Target, a DUF4242 domain-containing protein from Actinomycetota: MDLYVIFRRSGWGSQAELAAADARSNAEADKRNDTVRKIRSYLLEEPDGRLGTLCLYQATGPEALLEHAEAADLPCDEAVRISAIDIHRPDPELSAI

Starting antibody Fv, with heavy (HC) and light (LC) chains each numbered sequentially: VH: QVQLVQSGAEVKKPGSSVKVSCKASGGSISNAAVSWVRQAPGQGLEWMGWIIAAWGKANYAQKFQGRVIITADESSNTAYMELNSLKSEDTAVYYCAKSPDLGSGNEIRFDLFYLEIWGQGTMVTVSS VL: DIVLTQTPLSLPVSLGDQASISCRSSQSLLYSGGNNYLHWYLQKPGQSPKLLIYKASNRASGVPDRFSGSGSGTDFTLKISRVEAEDLGVYFCSQATLQKPPTFGAGTKLELK

Folding the sequences together gives this model.
Amino acid sequence: MDLYVIFRRSGWGSQAELAAADARSNAEADKRNDTVRKIRSYLLEEPDGRLGTLCLYQATGPEALLEHAEAADLPCDEAVRISAIDIHRPDPELSAI
Amino acid sequence: QVQLVQSGAEVKKPGSSVKVSCKASGGSISNAAVSWVRQAPGQGLEWMGWIIAAWGKANYAQKFQGRVIITADESSNTAYMELNSLKSEDTAVYYCAKSPDLGSGNEIRFDLFYLEIWGQGTMVTVSS
Amino acid sequence: DIVLTQTPLSLPVSLGDQASISCRSSQSLLYSGGNNYLHWYLQKPGQSPKLLIYKASNRASGVPDRFSGSGSGTDFTLKISRVEAEDLGVYFCSQATLQKPPTFGAGTKLELK
């Protein structure tokens, strides 16, 4: 599997919408654990007052990312493959969704 | 410049099958969505399905599920649409149409799914 | 499926007129990143459809600047600032993503009075 970054900028108008989308995303990824795996998500507070996400996924390819997004009713505009990781520090502790 | 050239017109009997080819030149179909769209005489456009050959993925409209098979051959740069169990209401012009390249390697653009280049169309007439 | 409703279905014009065609979607076509997945095609008599506008407002290569697309969410408009004889034909709006079945509007026939 390869590692991908997916931005979903300004995709949601409320925390309730985002929480529902996150729950669907997790449930559908758990059904597809051999083709897609969620690694981590960051919640984005967008300048327009909406909410977005930056997500890191492992996937077997673009078809697996698309199948997951379709099943979870998520936007899927662009995915960028990550070729290398350079870890400087662990993430700070922030609130969970 | 990318062009799509389709196979010639066909006259078929009810219950038979048709297979239409769509050969691309001036660019590869491997990382693009090739769609099949039909137009009955005097009617609008109806999407049938698409394929992305390099992804090994095809999608079909529910109306045609079980009757249509969409394939592609990357080595010949050709897509195919086969429609089985033909009826008189399948009489139409069948178009192939291609999206922009959706990307290979490090970037995949799912937002580029629109019908950028169209074939000339293939008339399929189904009559007894 | 997402339903697209075009109005008018027939638009009689004189050459040099401004023309305006509406497309309304049963669901929002505004996805993340500010993308509206609504496209416009022109089918001239006896020809294949051709792409005019992609993602609501972007002109395809070779499309004259008298064509403009606008709108967001559920309501979209195609405008022709000065109709020429080569602009006659049927205009289709379409929504398309890889995640949901693509659909077309019924078409708007632009024809001479």

All structures and binding outcomes here are computational estimates, and none has been measured.

Round 1 changed HC Glu107 to Tyr, and predicted affinity rose. This CDR-H3 glutamate had sat against target Glu78, putting like charges side by side. Tyrosine hydrogen-bonded to Glu78 instead and also lay against target Val80. Relief of the repulsion and the added packing probably both helped, and this became the working design.

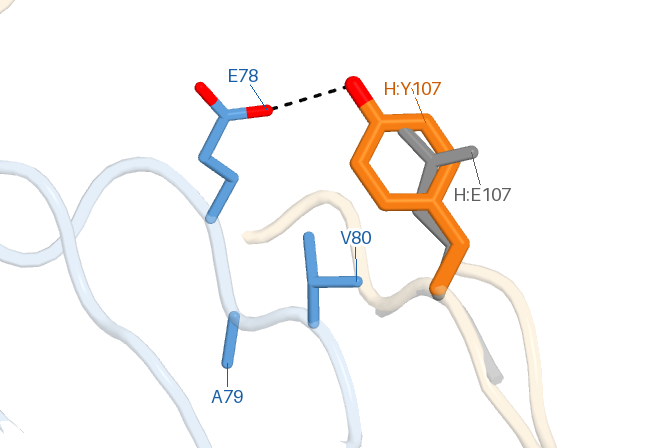
HC Glu107 to Tyr beside target Glu78, Ala79 and Val80, with the old side chain gray, the new one orange and target residues blue. The close-ups each come from a single predicted structure, whose polar contacts are dashed; the discussion ignores those that don't recur across predictions.

Round 2 combined LC Tyr31 to Pro, Ser32 to Ala, Gly33 to Leu and Leu98 to Ala, giving a much poorer predicted binder. Without its hydroxyl, position 32 lost a hydrogen bond to target Asp77, along with its contact with target Arg8. New packing by LC Leu33 and a bond from LC Asn35 to Asp77 apparently did not compensate. Reshaping CDR-L1 may also have hurt, but no single change can be blamed.

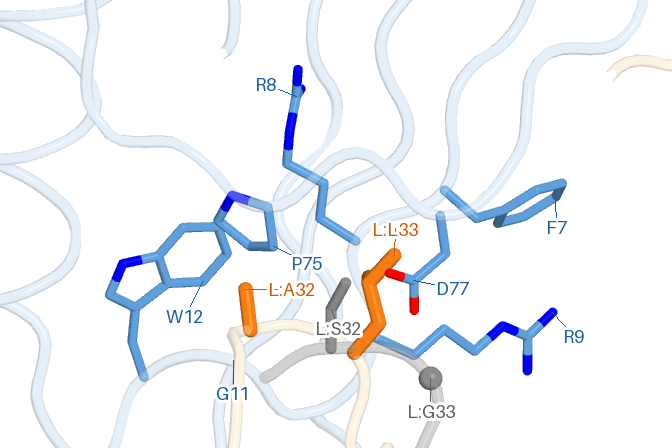
LC Ser32 to Ala and Gly33 to Leu near target Arg8, Arg9, Pro75 and Asp77.

In round 3, HC Lys57 to Asn and Asn106 to Gln, with LC Gly33 to Glu and Gln99 to Ile, were disfavored by the calculation. HC Asn57 could not maintain the lysine's salt bridges to Glu67 and Glu70 on the target helix. LC Ile99 made broader contact but gave up the hydrogen bond to the backbone of target Leu74. The other changed positions kept their backbone bonds, so the lost polar interactions are the likelier cause.

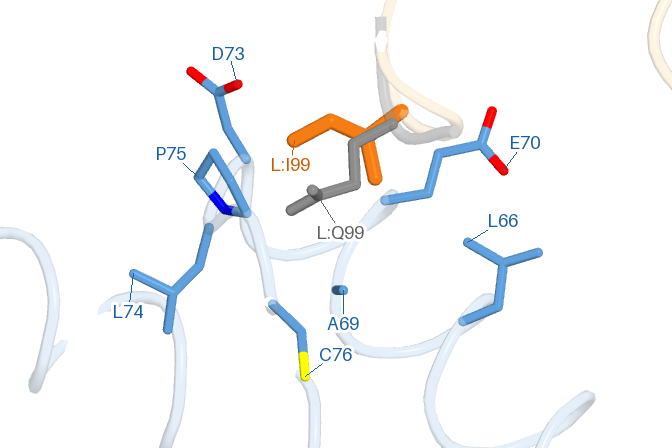
LC Gln99 to Ile among target Ala69, Glu70, Asp73, Leu74 and Pro75.

HC Tyr107 to Phe, Ile108 to Val and Phe110 to Tyr, plus LC Tyr37 to Phe, were predicted to diminish binding sharply in round 4. No reliable bound structure emerged, so the new contacts are unknown. The set removed the hydroxyls that had bonded to target Glu78 and Asp77 and shortened the side chain resting on target Pro62. Conservative substitutions may add up when they all fall on contact residues.

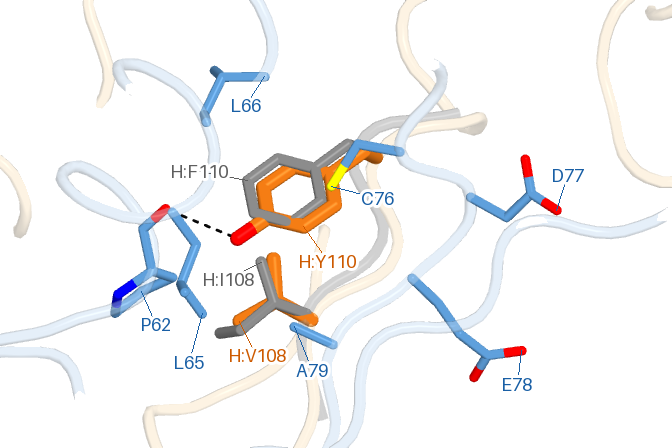
HC Phe110 to Tyr and Ile108 to Val, with target Pro62, Leu66, Asp77 and Ala79.

Round 5 tried LC Ser32 to Arg alone, and predicted affinity fell steeply. Arginine might seem a natural partner for target Asp77, but it lay against target Gly11, Trp12 and Pro75 and did not replace the serine's bond to the aspartate. The salt bridge from LC Lys100 to target Asp73 also disappeared. The site seems to suit a short hydrogen-bond donor.

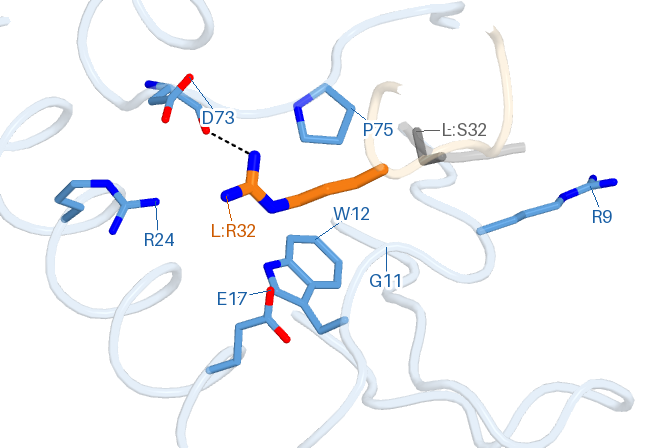
LC Ser32 to Arg near target Gly11, Trp12, Asp73 and Pro75.

With HC Phe110 to Tyr in round 6, predicted affinity was essentially unchanged. The ring kept its place among target Pro62, Leu66, Cys76, Asp77 and Glu78, and the hydroxyl added a bond to the Pro62 backbone. That bond may only have repaid the cost of taking the hydroxyl out of water. The working design kept phenylalanine.

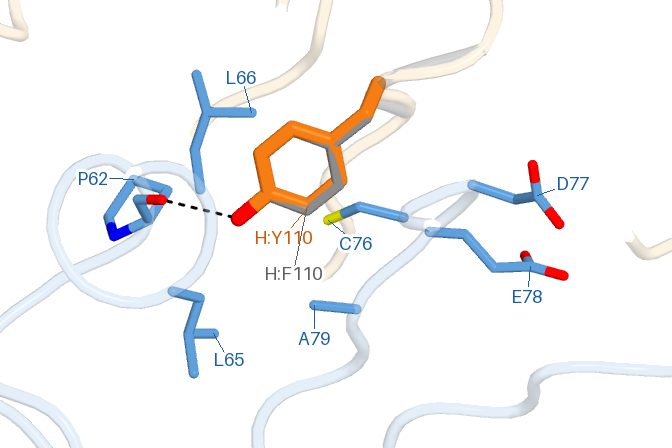
HC Phe110 to Tyr among target Pro62, Leu66, Cys76 and Asp77.

Round 7, LC Asn35 to Tyr, was strongly disfavored by the calculation. Asparagine had only grazed target Asp77, and tyrosine found no lasting contact, while LC Lys100 again lost target Asp73. The direct contacts hardly explain so large a drop, though the bulky ring may have disturbed the light-chain loops.

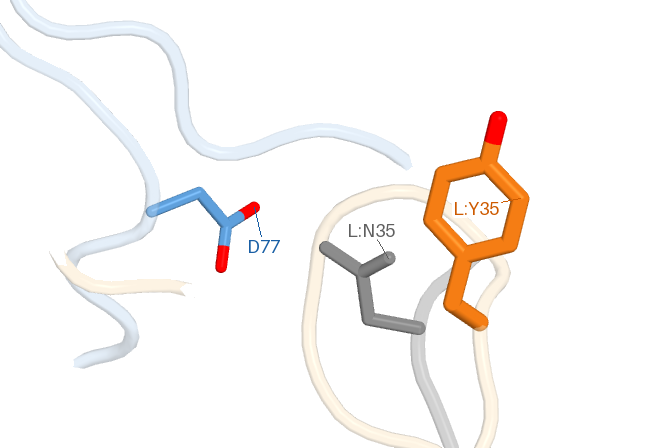
LC Asn35 to Tyr near target Asp77.

Round 8 paired HC Gly103 to Arg with HC Asp111 to His and produced a better predicted binder. Histidine preserved the backbone bond and packing with target Asp77 while removing a negative charge beside it. Arginine only brushed target Pro62. Nearby, HC Ile108 gained contact with target Tyr4 and HC Arg109 with target Glu78, although HC Tyr107 lost its hydrogen bond. A less negative CDR-H3 plausibly suits this acidic surface, but the two effects cannot be separated. Both changes entered the working design.

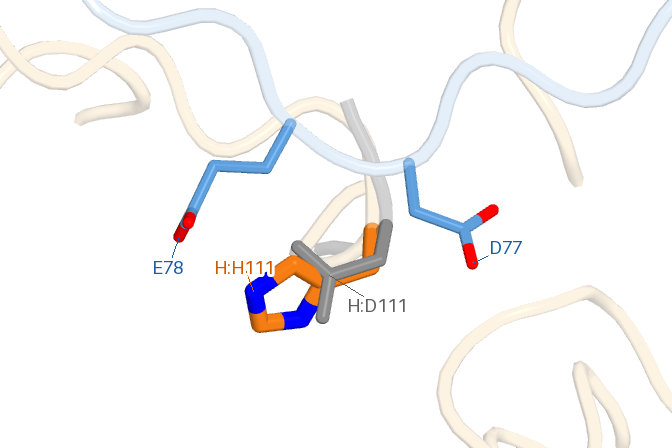
HC Asp111 to His beside target Asp77 and Glu78.

HC Ile108 to Val, in round 9, was expected to reduce affinity. Valine retained the backbone bond to target Ala79 and the contact with Pro62 but no longer reached Tyr4. Losing that nonpolar contact apparently outweighed a new salt bridge between HC Arg109 and target Glu78.

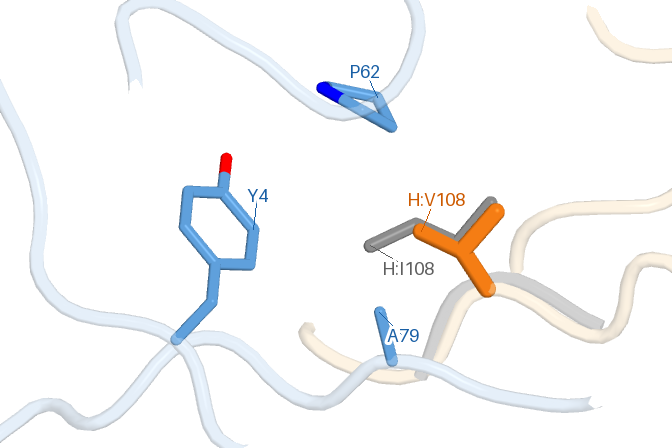
HC Ile108 to Val near target Tyr4, Pro62 and Ala79.

Round 10 changed LC Ser32 to His, and predicted affinity fell. Histidine touched target Gly11 and Pro75 but surrendered the contacts with Arg8 and Arg9 and the bond to Asp77. Alanine and arginine had lost that bond too, which points to the serine hydroxyl as the useful feature.

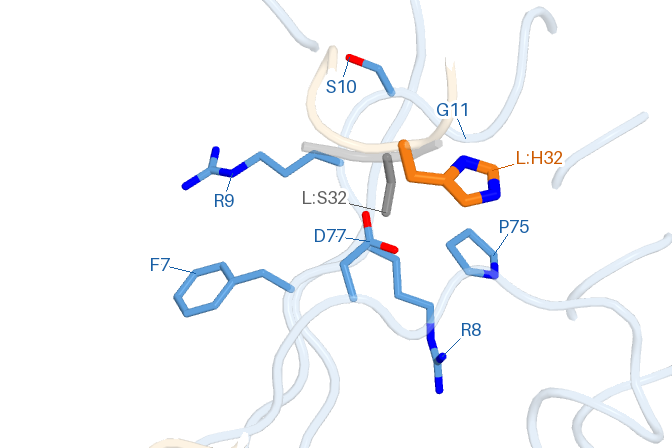
LC Ser32 to His near target Arg8, Arg9, Gly11, Pro75 and Asp77.

In round 11, HC Ile108 to Leu made a far poorer predicted binder. Leucine itself kept the old contacts and added packing on target Ala79. Elsewhere, however, HC Lys57 came away from target Leu66, and HC Arg109 and Phe110 from target Glu78. The different branching may have shifted how the heavy chain was seated.

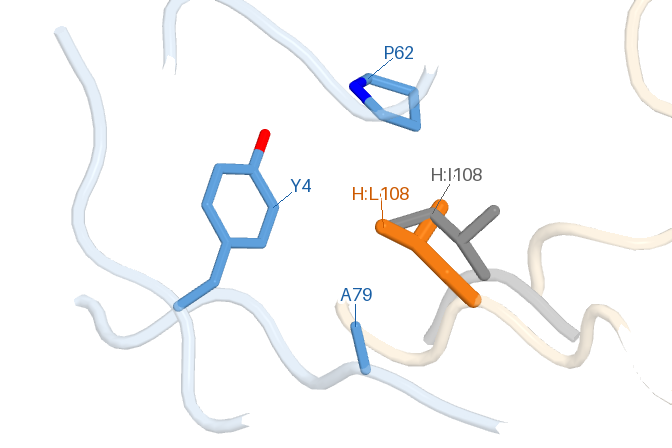
HC Ile108 to Leu beside target Tyr4, Pro62 and Ala79.

Round 12 brought HC Trp55 to Lys and Ile108 to Tyr together with LC Tyr31 to Asn and Gln99 to Glu. The calculation heavily disfavored them and gave no dependable binding arrangement. Both original heavy-chain residues had rested on target Pro62. LC Gln99 had bonded to the backbone of target Leu74 and Cys76, and a charged glutamate cannot donate hydrogen bonds as its amide does. Any of these changes could have contributed.

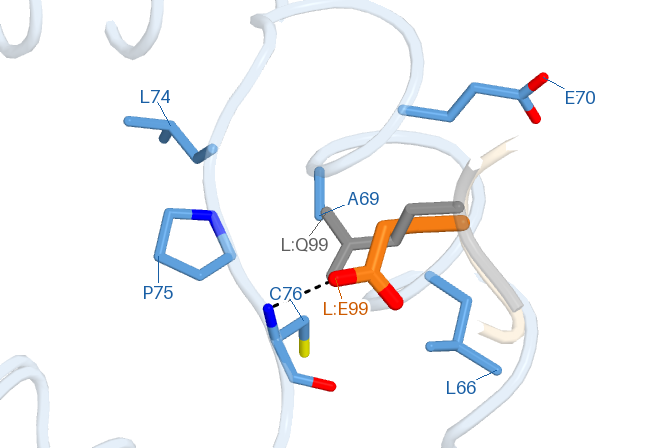
LC Gln99 to Glu near target Leu66, Glu70, Leu74 and Cys76.

HC Trp50 to Tyr, Ala58 to Thr and Phe110 to Tyr, with LC Pro102 to Val, were predicted to boost binding in round 13. HC Tyr110 again bonded to the backbone of target Pro62 and now also reached Ala79. HC Tyr50 lightly touched target Leu66 and Glu70, while HC Thr58 and LC Val102 made no persistent contact. Since Tyr110 alone had been neutral on an earlier working design, the gain may reflect indirect effects on loop shape or the combination. All four were carried forward.

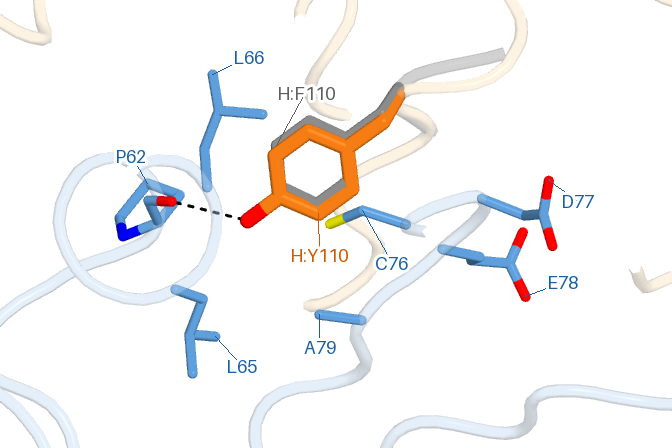
HC Phe110 to Tyr among target Pro62, Leu66, Asp77 and Ala79.

Round 14 repeated HC Ile108 to Leu on this new background, and predicted affinity stayed about level. Leucine matched isoleucine's contacts with target Tyr4, Pro62 and Ala79, though HC Trp55 and Tyr110 lost some packing. The contacts do not clearly explain the contrast with round 11, but tolerance for leucine seems to depend on the surrounding sequence. Isoleucine stayed.

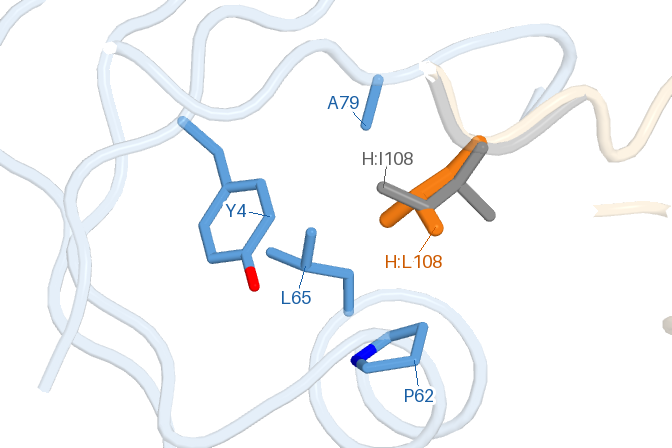
HC Ile108 to Leu with target Tyr4, Pro62, Leu65 and Ala79.

Round 15 joined HC Tyr110 to Leu with LC Asn35 to Lys, and predicted affinity dropped a long way. Leucine kept the backbone bond to target Asp77 but packed only against Cys76, abandoning the ring's span from Pro62 and Leu66 to Ala79. LC Lys35 merely skimmed Asp77, and HC Lys57 lost its salt bridge to target Glu67. The missing ring is the obvious suspect, although the earlier sensitivity of LC position 35 leaves room for both changes to matter.

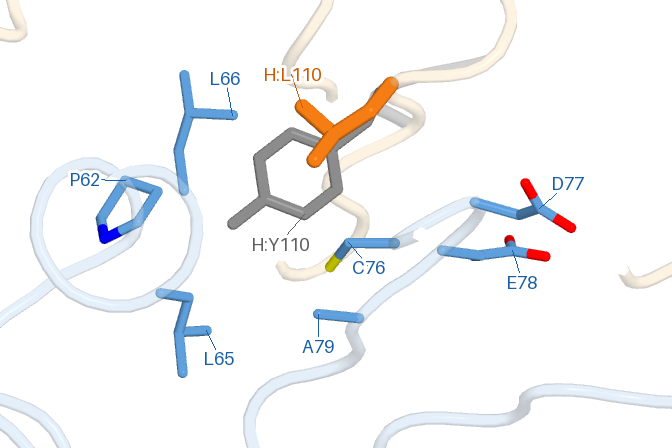
HC Tyr110 to Leu near target Pro62, Leu66, Cys76 and Asp77.

The best design came from round 13 and was a much better predicted binder than the start, with a confidently modelled interface. It carried HC Tyr50, Thr58, Arg103, Tyr107, Tyr110 and His111, plus LC Val102.

Its sequence: VH: QVQLVQSGAEVKKPGSSVKVSCKASGGSISNAAVSWVRQAPGQGLEWMGYIIAAWGKTNYAQKFQGRVIITADESSNTAYMELNSLKSEDTAVYYCAKSPDLRSGNYIRYHLFYLEIWGQGTMVTVSS VL: DIVLTQTPLSLPVSLGDQASISCRSSQSLLYSGGNNYLHWYLQKPGQSPKLLIYKASNRASGVPDRFSGSGSGTDFTLKISRVEAEDLGVYFCSQATLQKPVTFGAGTKLELK

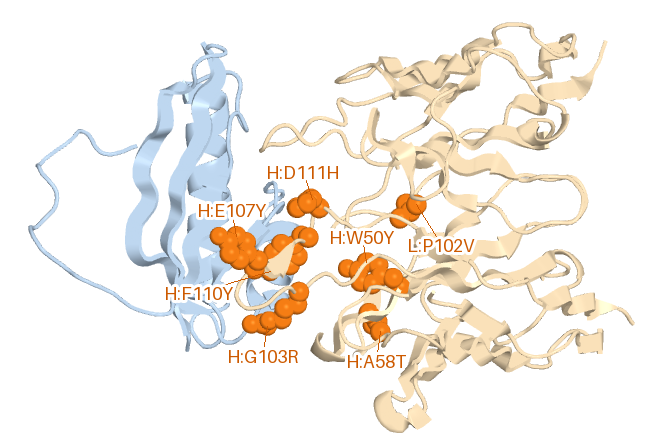
The whole final complex, with the target pale blue, the binder pale orange and side chains that differ from the start as orange spheres.

Overall, the predictions favor a CDR-H3 that runs along the target, with HC positions 106, 108, 110 and 111 making backbone bonds to target Arg81, Ala79 and Asp77. They prefer tyrosine over glutamate at HC 107, isoleucine at HC 108 to reach target Tyr4 and Pro62, and an aromatic ring at HC 110. HC Trp55 covers target Pro62, and HC Lys57 and LC Lys100 pair with target Glu67, Glu70 and Asp73, though these were never tested singly. On the light chain, the models favor the hydroxyls of Ser32 and Tyr37 at target Asp77 and the Gln99 amide against the target backbone, with Ser32 the best supported. The things to avoid are acidic side chains facing target Asp77 and Glu78, bulk at LC 32 or 35, smaller side chains at HC 108 or 110, and trading well-placed polar bonds for extra packing.